The starting design is a nanobody directed at Gar1, a component of the H/ACA RNA-protein complex, from Methanobrevibacter. Every structure and binding effect described here comes from computation, not measurement.

Target: MSMNYLGTVLHISNSGKLIARSNTTPPSGAFIYNNDKNKVGKIANVFGPTKKPFIAINLFKSVDKNSFLSADDLYVSLNSQKRKRRGQHGKKKKKKN

Starting design: QVQLVESGGGLVQPGGSLRLSCVASGFIVSDHNMNWFRQAPGKEREFVAGVAGKDDSTYYADSVKGRFTVSRDDAKNTVYLQMNSLKPEDTGVYYCKRFDKETRTYLWGQGTQVTVSS

In silico complex, binder last:
């Protein structure tokens, strides 16, 4: 599995999403990992400046949102999920309409 | 008793190379994610490169990919940052950072100054 550095935790939003700051725009729906290399959630939204985006992350129900500290490092898996979704949903990629 | 000590910084001309070392005491580096950060004057500390514990995966900021290489020497309990093709924009204090998953705390070194200038 190929991982890359995503950025650092800023805070938990009022809706319970993990908010991070990054120097890159990650793929939508990419899985997010903590320092233990455990999956903690998926990217929900990317917003703000293109060069330094804010990343909203939907945490899995099993993940304790209070276990995150400000400035915690987060990592992202870049390639396998995008290829899976394209393969499984690729029938619609050939839109003639 | 637990500490990280960076060394290897200095003054170098653009296009030059430096190798930074981060020597760990009081723990085994291969058990931890070890990251390099840098901070230029007047800027926020930013991620540079890192190596994952156990599986040895490496990862890099876009600004240094192809120029910098992170590595680990377990026998010396040391993490290295090989910096090639240095640019003035690489100037800053370089820190290594460890996450301790048992205590859920971070450890930083004191930093080593890198200056890239003619």
């Amino acid at each position: 599995m190929s991982m890359n550095y995503l950025g650092t935790v800023l805070h938990i939003s009022n809706s319970g999403k993990l908010i991070a700051r990054s120097n890159t725009t990650p793929p939508s729906g990419a899985f997010i990992y903590n320092n233990d290399k455990n999956k903690v959630g998926k990217i929900a939204n990317v917003f703000g400046p293109t060069k330094k985006p804010f990343i909203a992350i939907n945490l899995f129900k099993s993940v304790d949102k209070n276990s995150f500290l400000s400035a915690d490092d987060l990592y992202v898996s870049l390639n396998s999920q995008k290829r899976k979704r394209r393969g499984q949903h690729g029938k619609k990629k050939k839109k003639k309409n | 008793q637990v500490q990280l000590v960076e060394s290897g910084g200095g003054l170098v001309q653009p296009g030059g190379s430096l190798r930074l070392s981060c020597v760990a005491s009081g723990f085994i580096v291969s058990d931890h994610n070890m990251n390099w950060f840098r901070q230029a004057p007047g800027k926020e500390r930013e991620f540079v490169a890192g190596v994952a514990g156990k599986d040895d995966s490496t990862y890099y900021a876009d600004s240094v990919k192809g120029r910098f290489t992170v590595s680990r020497d377990d026998a010396k309990n040391t993490v290295y940052l090989q910096m090639n093709s240095l640019k003035p924009e690489d100037t800053g204090v370089y820190y290594c950072k460890r996450f301790d998953k048992e205590t859920r705390t971070y450890l930083w070194g004191q930093g080593t100054q890198v200056t890239v200038s003619s």

Numbering runs sequentially along each chain, not by an antibody scheme. The binder's CDR3 sits against the target's 71–73 strand: K97 forms a salt bridge with target D73, Y106 hydrogen-bonds to target N35, D72 and the D73 backbone, and F99 rests on target N35. In CDR2, D55 pairs with target K37, and Y59 lies on target N4 and Y75. In CDR1, N33 bonds to the backbone of target N35, while the binder's own N35 bonds to target D73 and Y75. Framework F47 covers target Y5.

Each variant edits the binder and is compared with the working design, the best so far.

Do H32Y, A52F and K101R damage predicted binding?

Result: They don't; it improves greatly, and this becomes the working design. In CDR2, A52 only grazes target K37, whereas F52 lies against K37 and Y75, plausibly because a ring suits a lysine's hydrocarbon stem and a neighbouring aromatic. In CDR3, R101 turns a glancing contact with target D36 into a salt bridge. CDR1 position 32 has no steady contact either way. The edits share the credit.

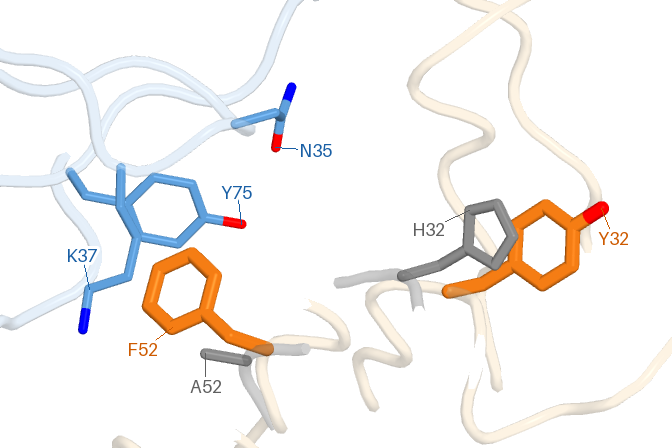
A52F and H32Y with target N35, K37 and Y75; in close-ups, old side chains are gray, new ones orange and target residues blue. Only one of the repeated predictions is pictured each time, with dashes for its possible hydrogen bonds; the discussion ignores those that don't recur across predictions.

Is the F52A, K54Y, R101K variant a stronger or weaker predicted binder than the working design?

Result: Much weaker, with no reliable pose. It undoes the two edits that just gained contacts and replaces CDR2's K54, which bonds to the target's D36 backbone. Y32 remains, so it apparently cannot sustain the gain here.

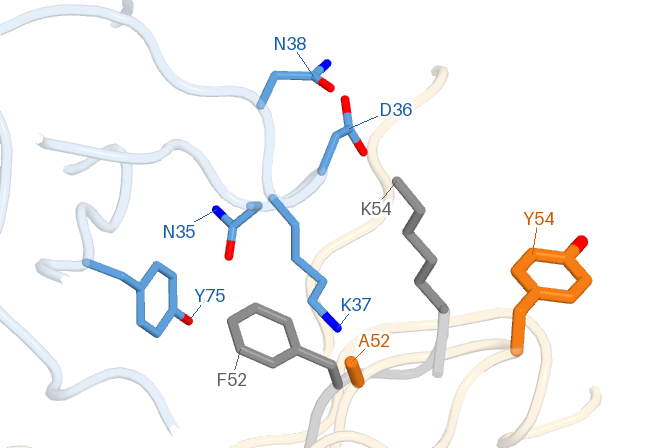
F52A and K54Y with target D36, K37 and Y75.

Is the D56G, E102A, Y106S variant a predicted improvement?

Result: No, it's on par and is not kept. Positions 56 and 102 have no steady contact before or after. S106 loses the tyrosine's bonds to target N35, D72 and D73, while binder N33 gains a bond to target Y75 and F99 moves onto target A71. Y106 may be more dispensable than it looks.

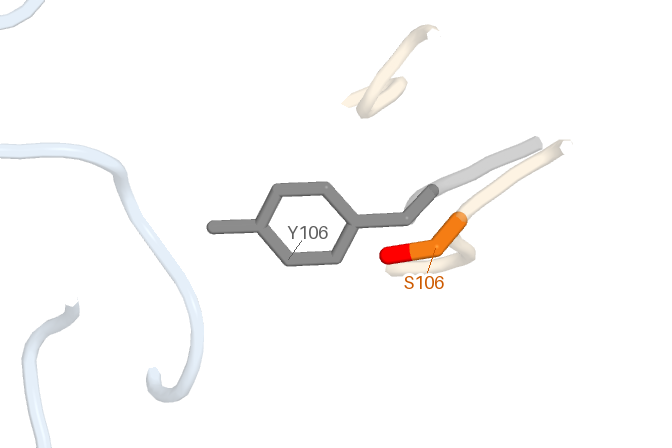
Y106S, with the old binder laid onto the new pose and no target residue close enough to draw.

Do K54Y, Y59N and R104Q harm modelled binding?

Result: They do; it suffers. Y54 loses the bond to target D36. N59 leaves target Y75 for N4 and the Y5 backbone. In CDR3, R104 touches target S67 and pairs with D72, but neutral Q104 merely rests on L69. Losing a charge pair and an aromatic contact could explain the decline.

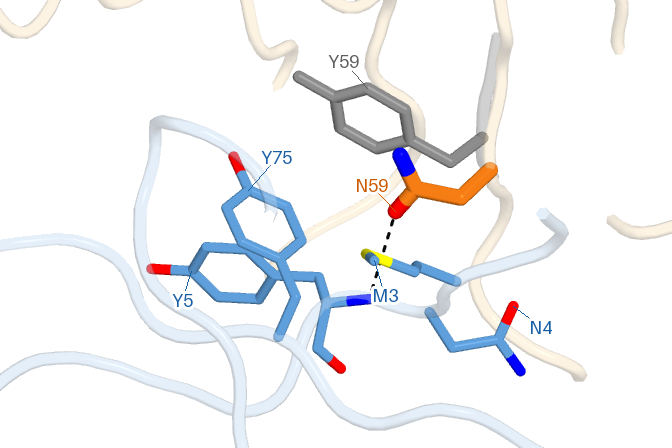
Y59N with target N4, Y5 and Y75.

Is the S57N, R101Y, Y106W variant expected to bind more strongly or more weakly?

Result: Far more weakly, and it cannot be placed with confidence. In the working design, CDR2's S57 bonds to target K37, R101 pairs with target D36, and Y106 lies along target D72 and D73. Tyrosine cannot supply the arginine's charge, and the bulkier N57 and W106 may not fit.

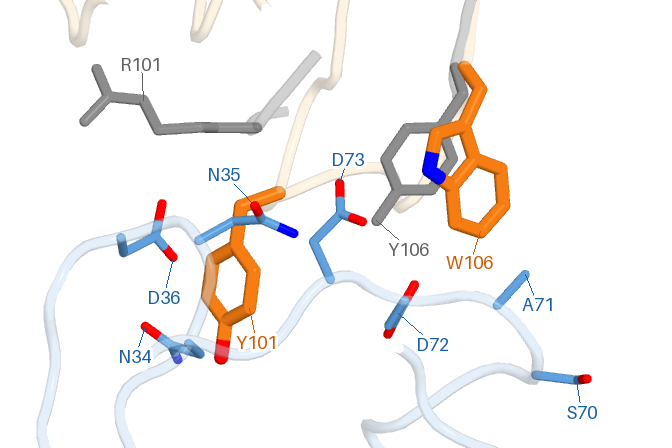
R101Y and Y106W laid onto the earlier pose, with target N35, D36, D72 and D73.

Does the K54D, F99Y, Y106S variant improve on the working design's predicted binding?

Result: No, it's a large step backward, with no trustworthy pose. Y106S was tolerated earlier, so suspicion falls on the others. D54 puts a negative charge where lysine bonded to the backbone of acidic target D36, and Y99 adds a hydroxyl to a ring resting on target N35.

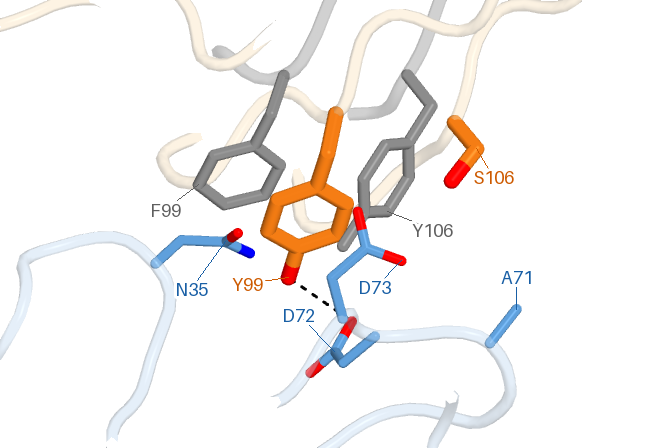
Y106S and F99Y with target N35, A71, D72 and D73.

Do D55L, K97L and R104S damage computed binding?

Result: They do, severely, and no dependable pose emerges. The edits remove the binder's charged partners for target K37, D73 and D72, respectively. Charge pairing probably matters here, though the individual costs cannot be separated.

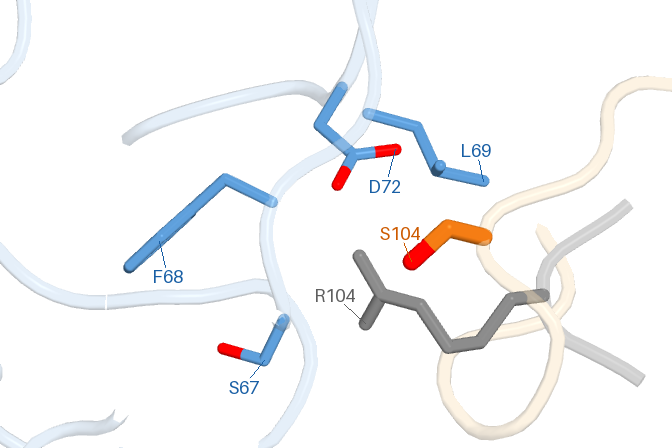
R104S laid onto the earlier pose, with target S67, L69 and D72.

Is the D31S, K54I, D56S variant a stronger or weaker predicted binder?

Result: Stronger, and it becomes the working design. Position 54 trades its bond to the target's D36 backbone for packing against K37. A compact nonpolar side chain may suit that lysine's stem better than another positive charge. Positions 31 and 56 have no steady contact before or after, but may contribute indirectly.

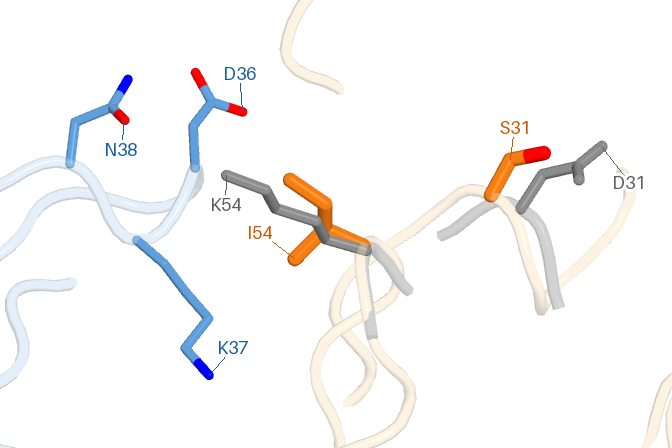
K54I and D31S with target D36, K37 and N38.

Is the F52N, D55E, S57N variant an improvement in modelled binding?

Result: No, it's far worse, and the pose shifts. F52 lies on target M3, K37 and Y75, whereas N52 bonds only to the D36 backbone. E55 and N57 lose hold of target K37, as does the unedited I54. Since E55 keeps the charge, geometry seems to matter too.

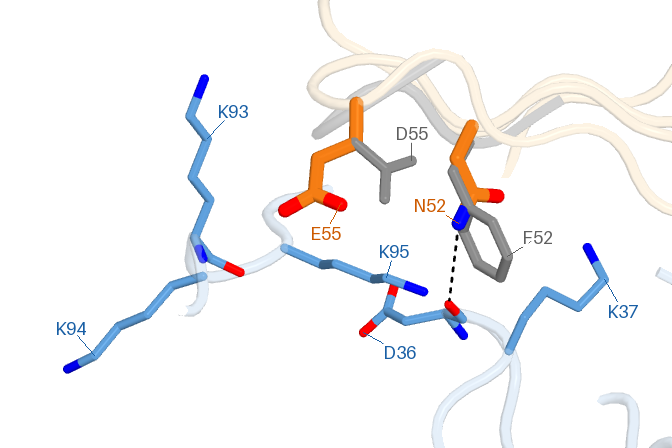
F52N and D55E, with the old binder laid onto the new pose, near target D36 and K37.

Do N33T, F52L and F99D hurt predicted binding?

Result: They do, badly, leaving the pose uncertain. N33 bonds to both the backbone and side chain of target N35, which shorter threonine may not reach. Leucine lacks F52's flat face, and D99 replaces a ring on target N35 with an acid close to the target's aspartates.

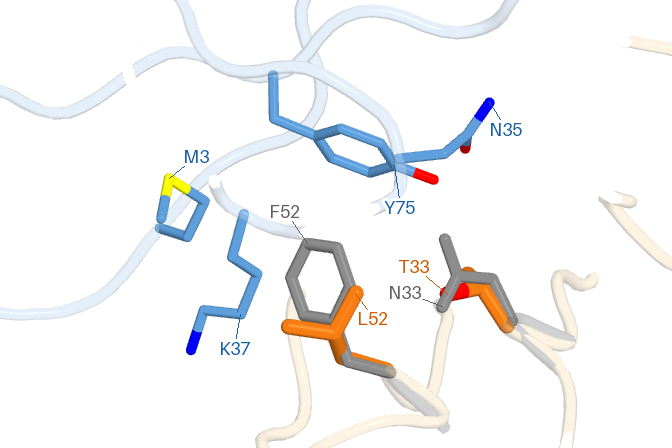
F52L and N33T laid onto the earlier pose, with target M3, N35, K37 and Y75.

Is the I54M, R104Y, Y106F variant computed to be stronger or weaker?

Result: Much weaker. M54 still lies on target K37 and adds D36. Y104 loses the salt bridge to target D72 and only brushes L69, while F106 keeps just the contact with target A71. Given that serine was tolerated at 106, losing R104 is the likelier cause.

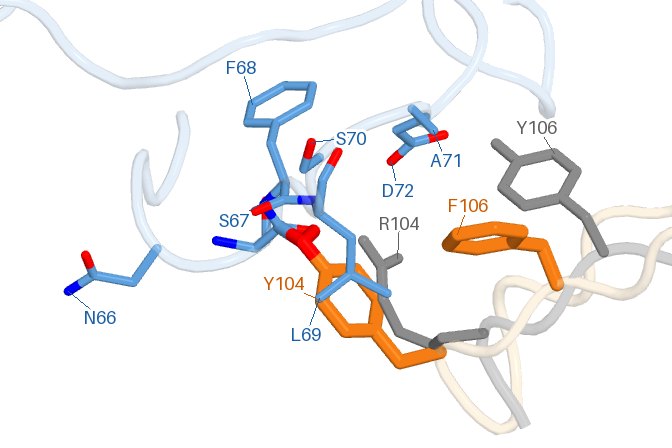
Y106F and R104Y with target L69, A71 and D72.

Is the F52L, R104K, Y106R variant a predicted improvement?

Result: No, it's a major step backward, without a credible pose. The rings on target Y75 and A71 both go, and lysine replaces the arginine paired with target D72. Keeping and even adding positive charge in CDR3 does not rescue this combination.

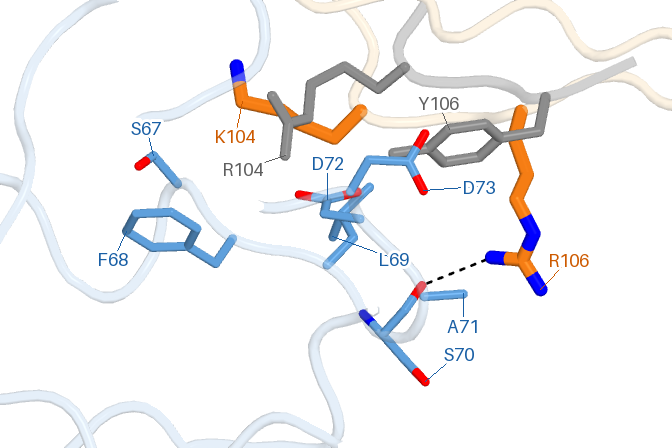
Y106R and R104K with target L69, A71, D72 and D73.

Do F99M, R104N and Y106F damage expected binding?

Result: They do; it declines. Position 99 moves from target N35 to D72, and F106 loses the tyrosine's hydrogen bonds but stays on target A71. N104 still touches target L69 but cannot form the D72 salt bridge, suggesting that packing alone is a poor substitute.

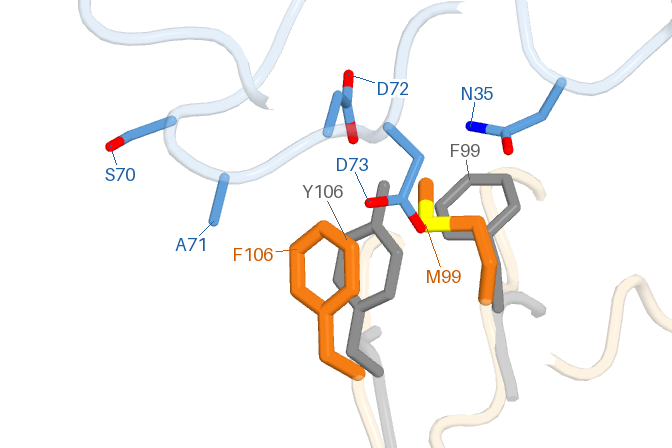
Y106F and F99M with target N35, A71 and D72.

Is the Y59R, F99D, R104Y variant a stronger or weaker modelled binder?

Result: Far weaker, with no settled pose. It removes the rings on target Y75 and N35 and the arginine paired with target D72. An acid gained and a base lost probably make CDR3 a poor match for this acidic strand.

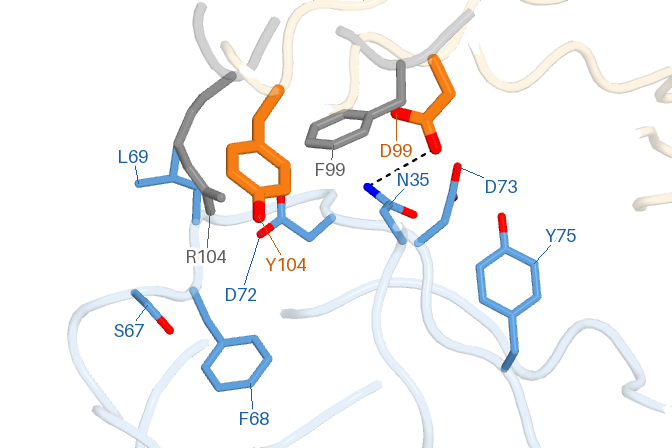
F99D and R104Y with target N35, L69, D72 and D73.

Does the S57N, F99L, R104S variant improve predicted binding?

Result: No, it falls far behind. N57 only skims target K37, where serine made a hydrogen bond. L99 moves from target N35 to A71 and D72, and S104 gives up the salt bridge for faint contact with target L69, S70 and A71. The new packing apparently cannot offset those losses.

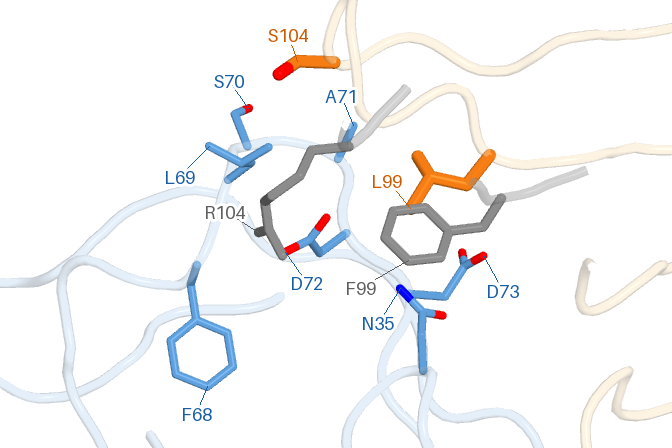
F99L and R104S with target N35, L69, A71 and D72.

Do F52T, D55Q and R101N harm computed binding?

Result: They do, greatly, and the binder shifts. T52 scarcely reaches target K37, Q55 loses the salt bridge to it, and I54 and S57 also let go. Position 101 only grazes target D36 before and after, so the dismantled grip on K37 is the likelier explanation.

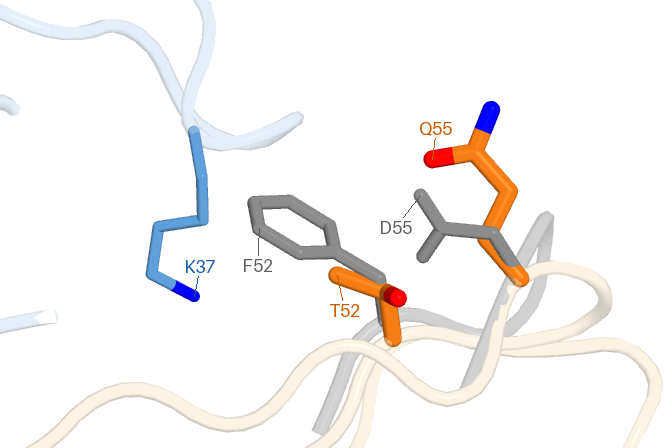
F52T and D55Q, with the old binder laid onto the new pose, near target K37.

Is the N33T, F52Y, Y59W variant predicted to be stronger or weaker?

Result: Much weaker, and its placement is unreliable. Both residues on target Y75 stay aromatic but grow, which may crowd the site. T33 also replaces the asparagine bonded to target N35, so the rings cannot be blamed alone.

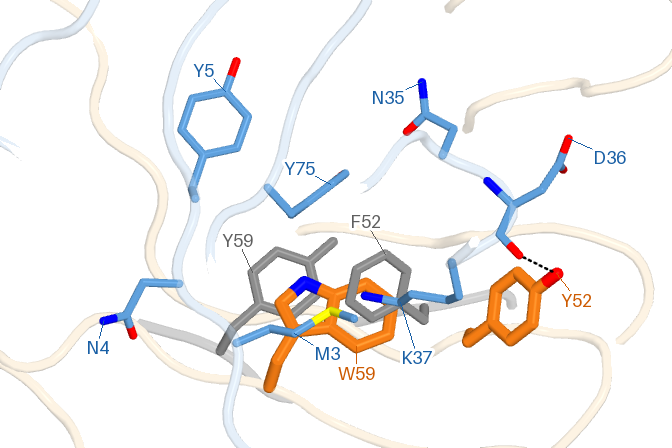
F52Y and Y59W with target M3, Y5, K37 and Y75.

Is the F52Y, Y59D, R101D variant an improvement in expected binding?

Result: No, it's a large setback, with no convincing pose. Y52 adds a hydroxyl to the ring on target M3, K37 and Y75, and D59 removes the other ring on Y75. D101 may be repelled by nearby target D36.

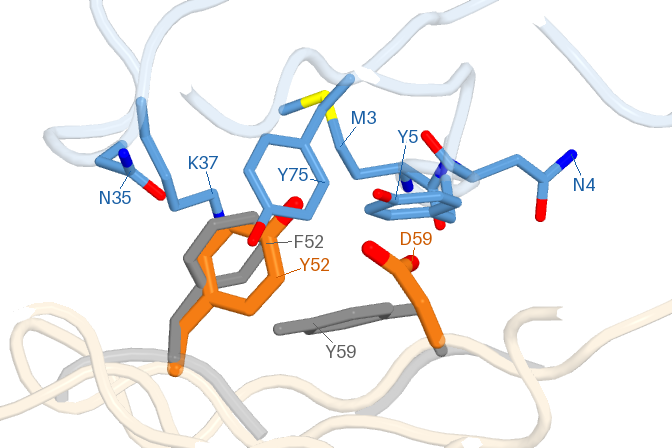
F52Y and Y59D laid onto the earlier pose, with target M3, K37 and Y75.

Do I28T, T103L and Y106P damage predicted binding?

Result: They don't; it improves, and the edits are kept. Positions 28 in CDR1 and 103 in CDR3 have no steady contact before or after. P106 sheds the tyrosine's hydrogen bonds and keeps only target A71. Elsewhere, binder Y59 gains packing on target N4 and Y5, and binder Y60's backbone bonds to N4. Proline may reshape CDR3 and reseat the binder, but the edited residues' contacts do not explain the gain.

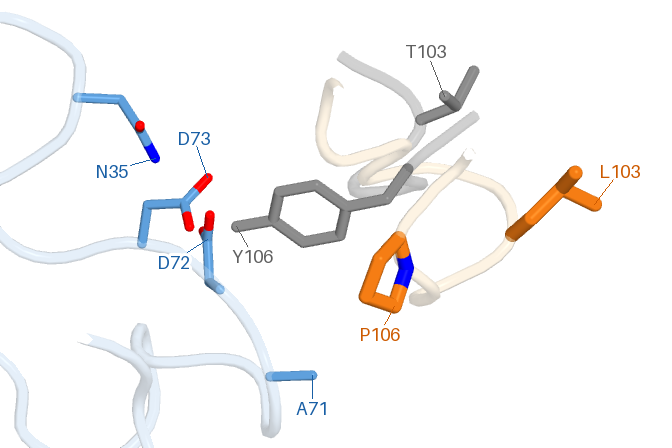
Y106P and T103L with target N35, A71, D72 and D73.

This variant is the best overall, with a confidently modelled interface and far better predicted binding than the start. It carries I28T, D31S, H32Y, A52F, K54I, D56S, K101R, T103L and Y106P.

Final design: QVQLVESGGGLVQPGGSLRLSCVASGFTVSSYNMNWFRQAPGKEREFVAGVFGIDSSTYYADSVKGRFTVSRDDAKNTVYLQMNSLKPEDTGVYYCKRFDRELRTPLWGQGTQVTVSS

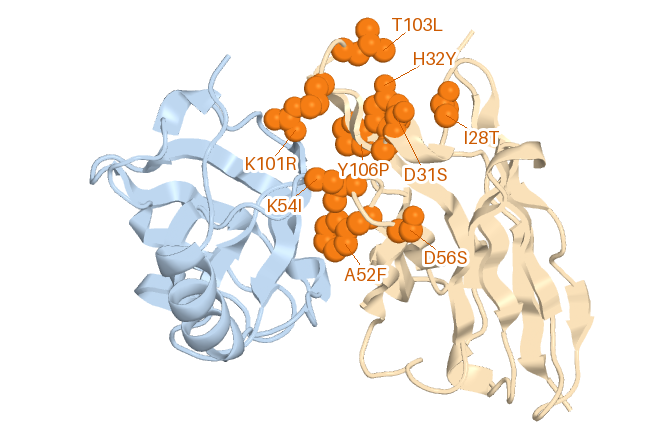
The whole final complex, target pale blue and binder pale orange, with side chains that differ from the start as orange spheres.

The predictions favor a binder that surrounds target K37: phenylalanine at 52, also covering target M3 and Y75, isoleucine at 54, aspartate at 55 for the salt bridge and serine at 57 for a hydrogen bond. Beside these, binder Y59 and framework F37 and F47 offer rings to target Y5, binder N33 and N35 supply hydrogen bonds around target N35 and Y75, and framework E44 pairs with target K52.

Along the target's acidic strand, the predictions favor a positive CDR3 with some nonpolar packing. In the final model, binder K97 pairs with target D73, R101 takes over the D72 salt bridge, R104 rests on L69, and F99 and P106 cover A71. Position 106 does not appear to need hydrogen bonds.

The predictions argue against replacing F52, Y59, F99 or R104, disturbing D55 or S57, or putting acids at 99 or 101. Every variant doing so fares worse, although edits always come in groups and each position's role remains an inference.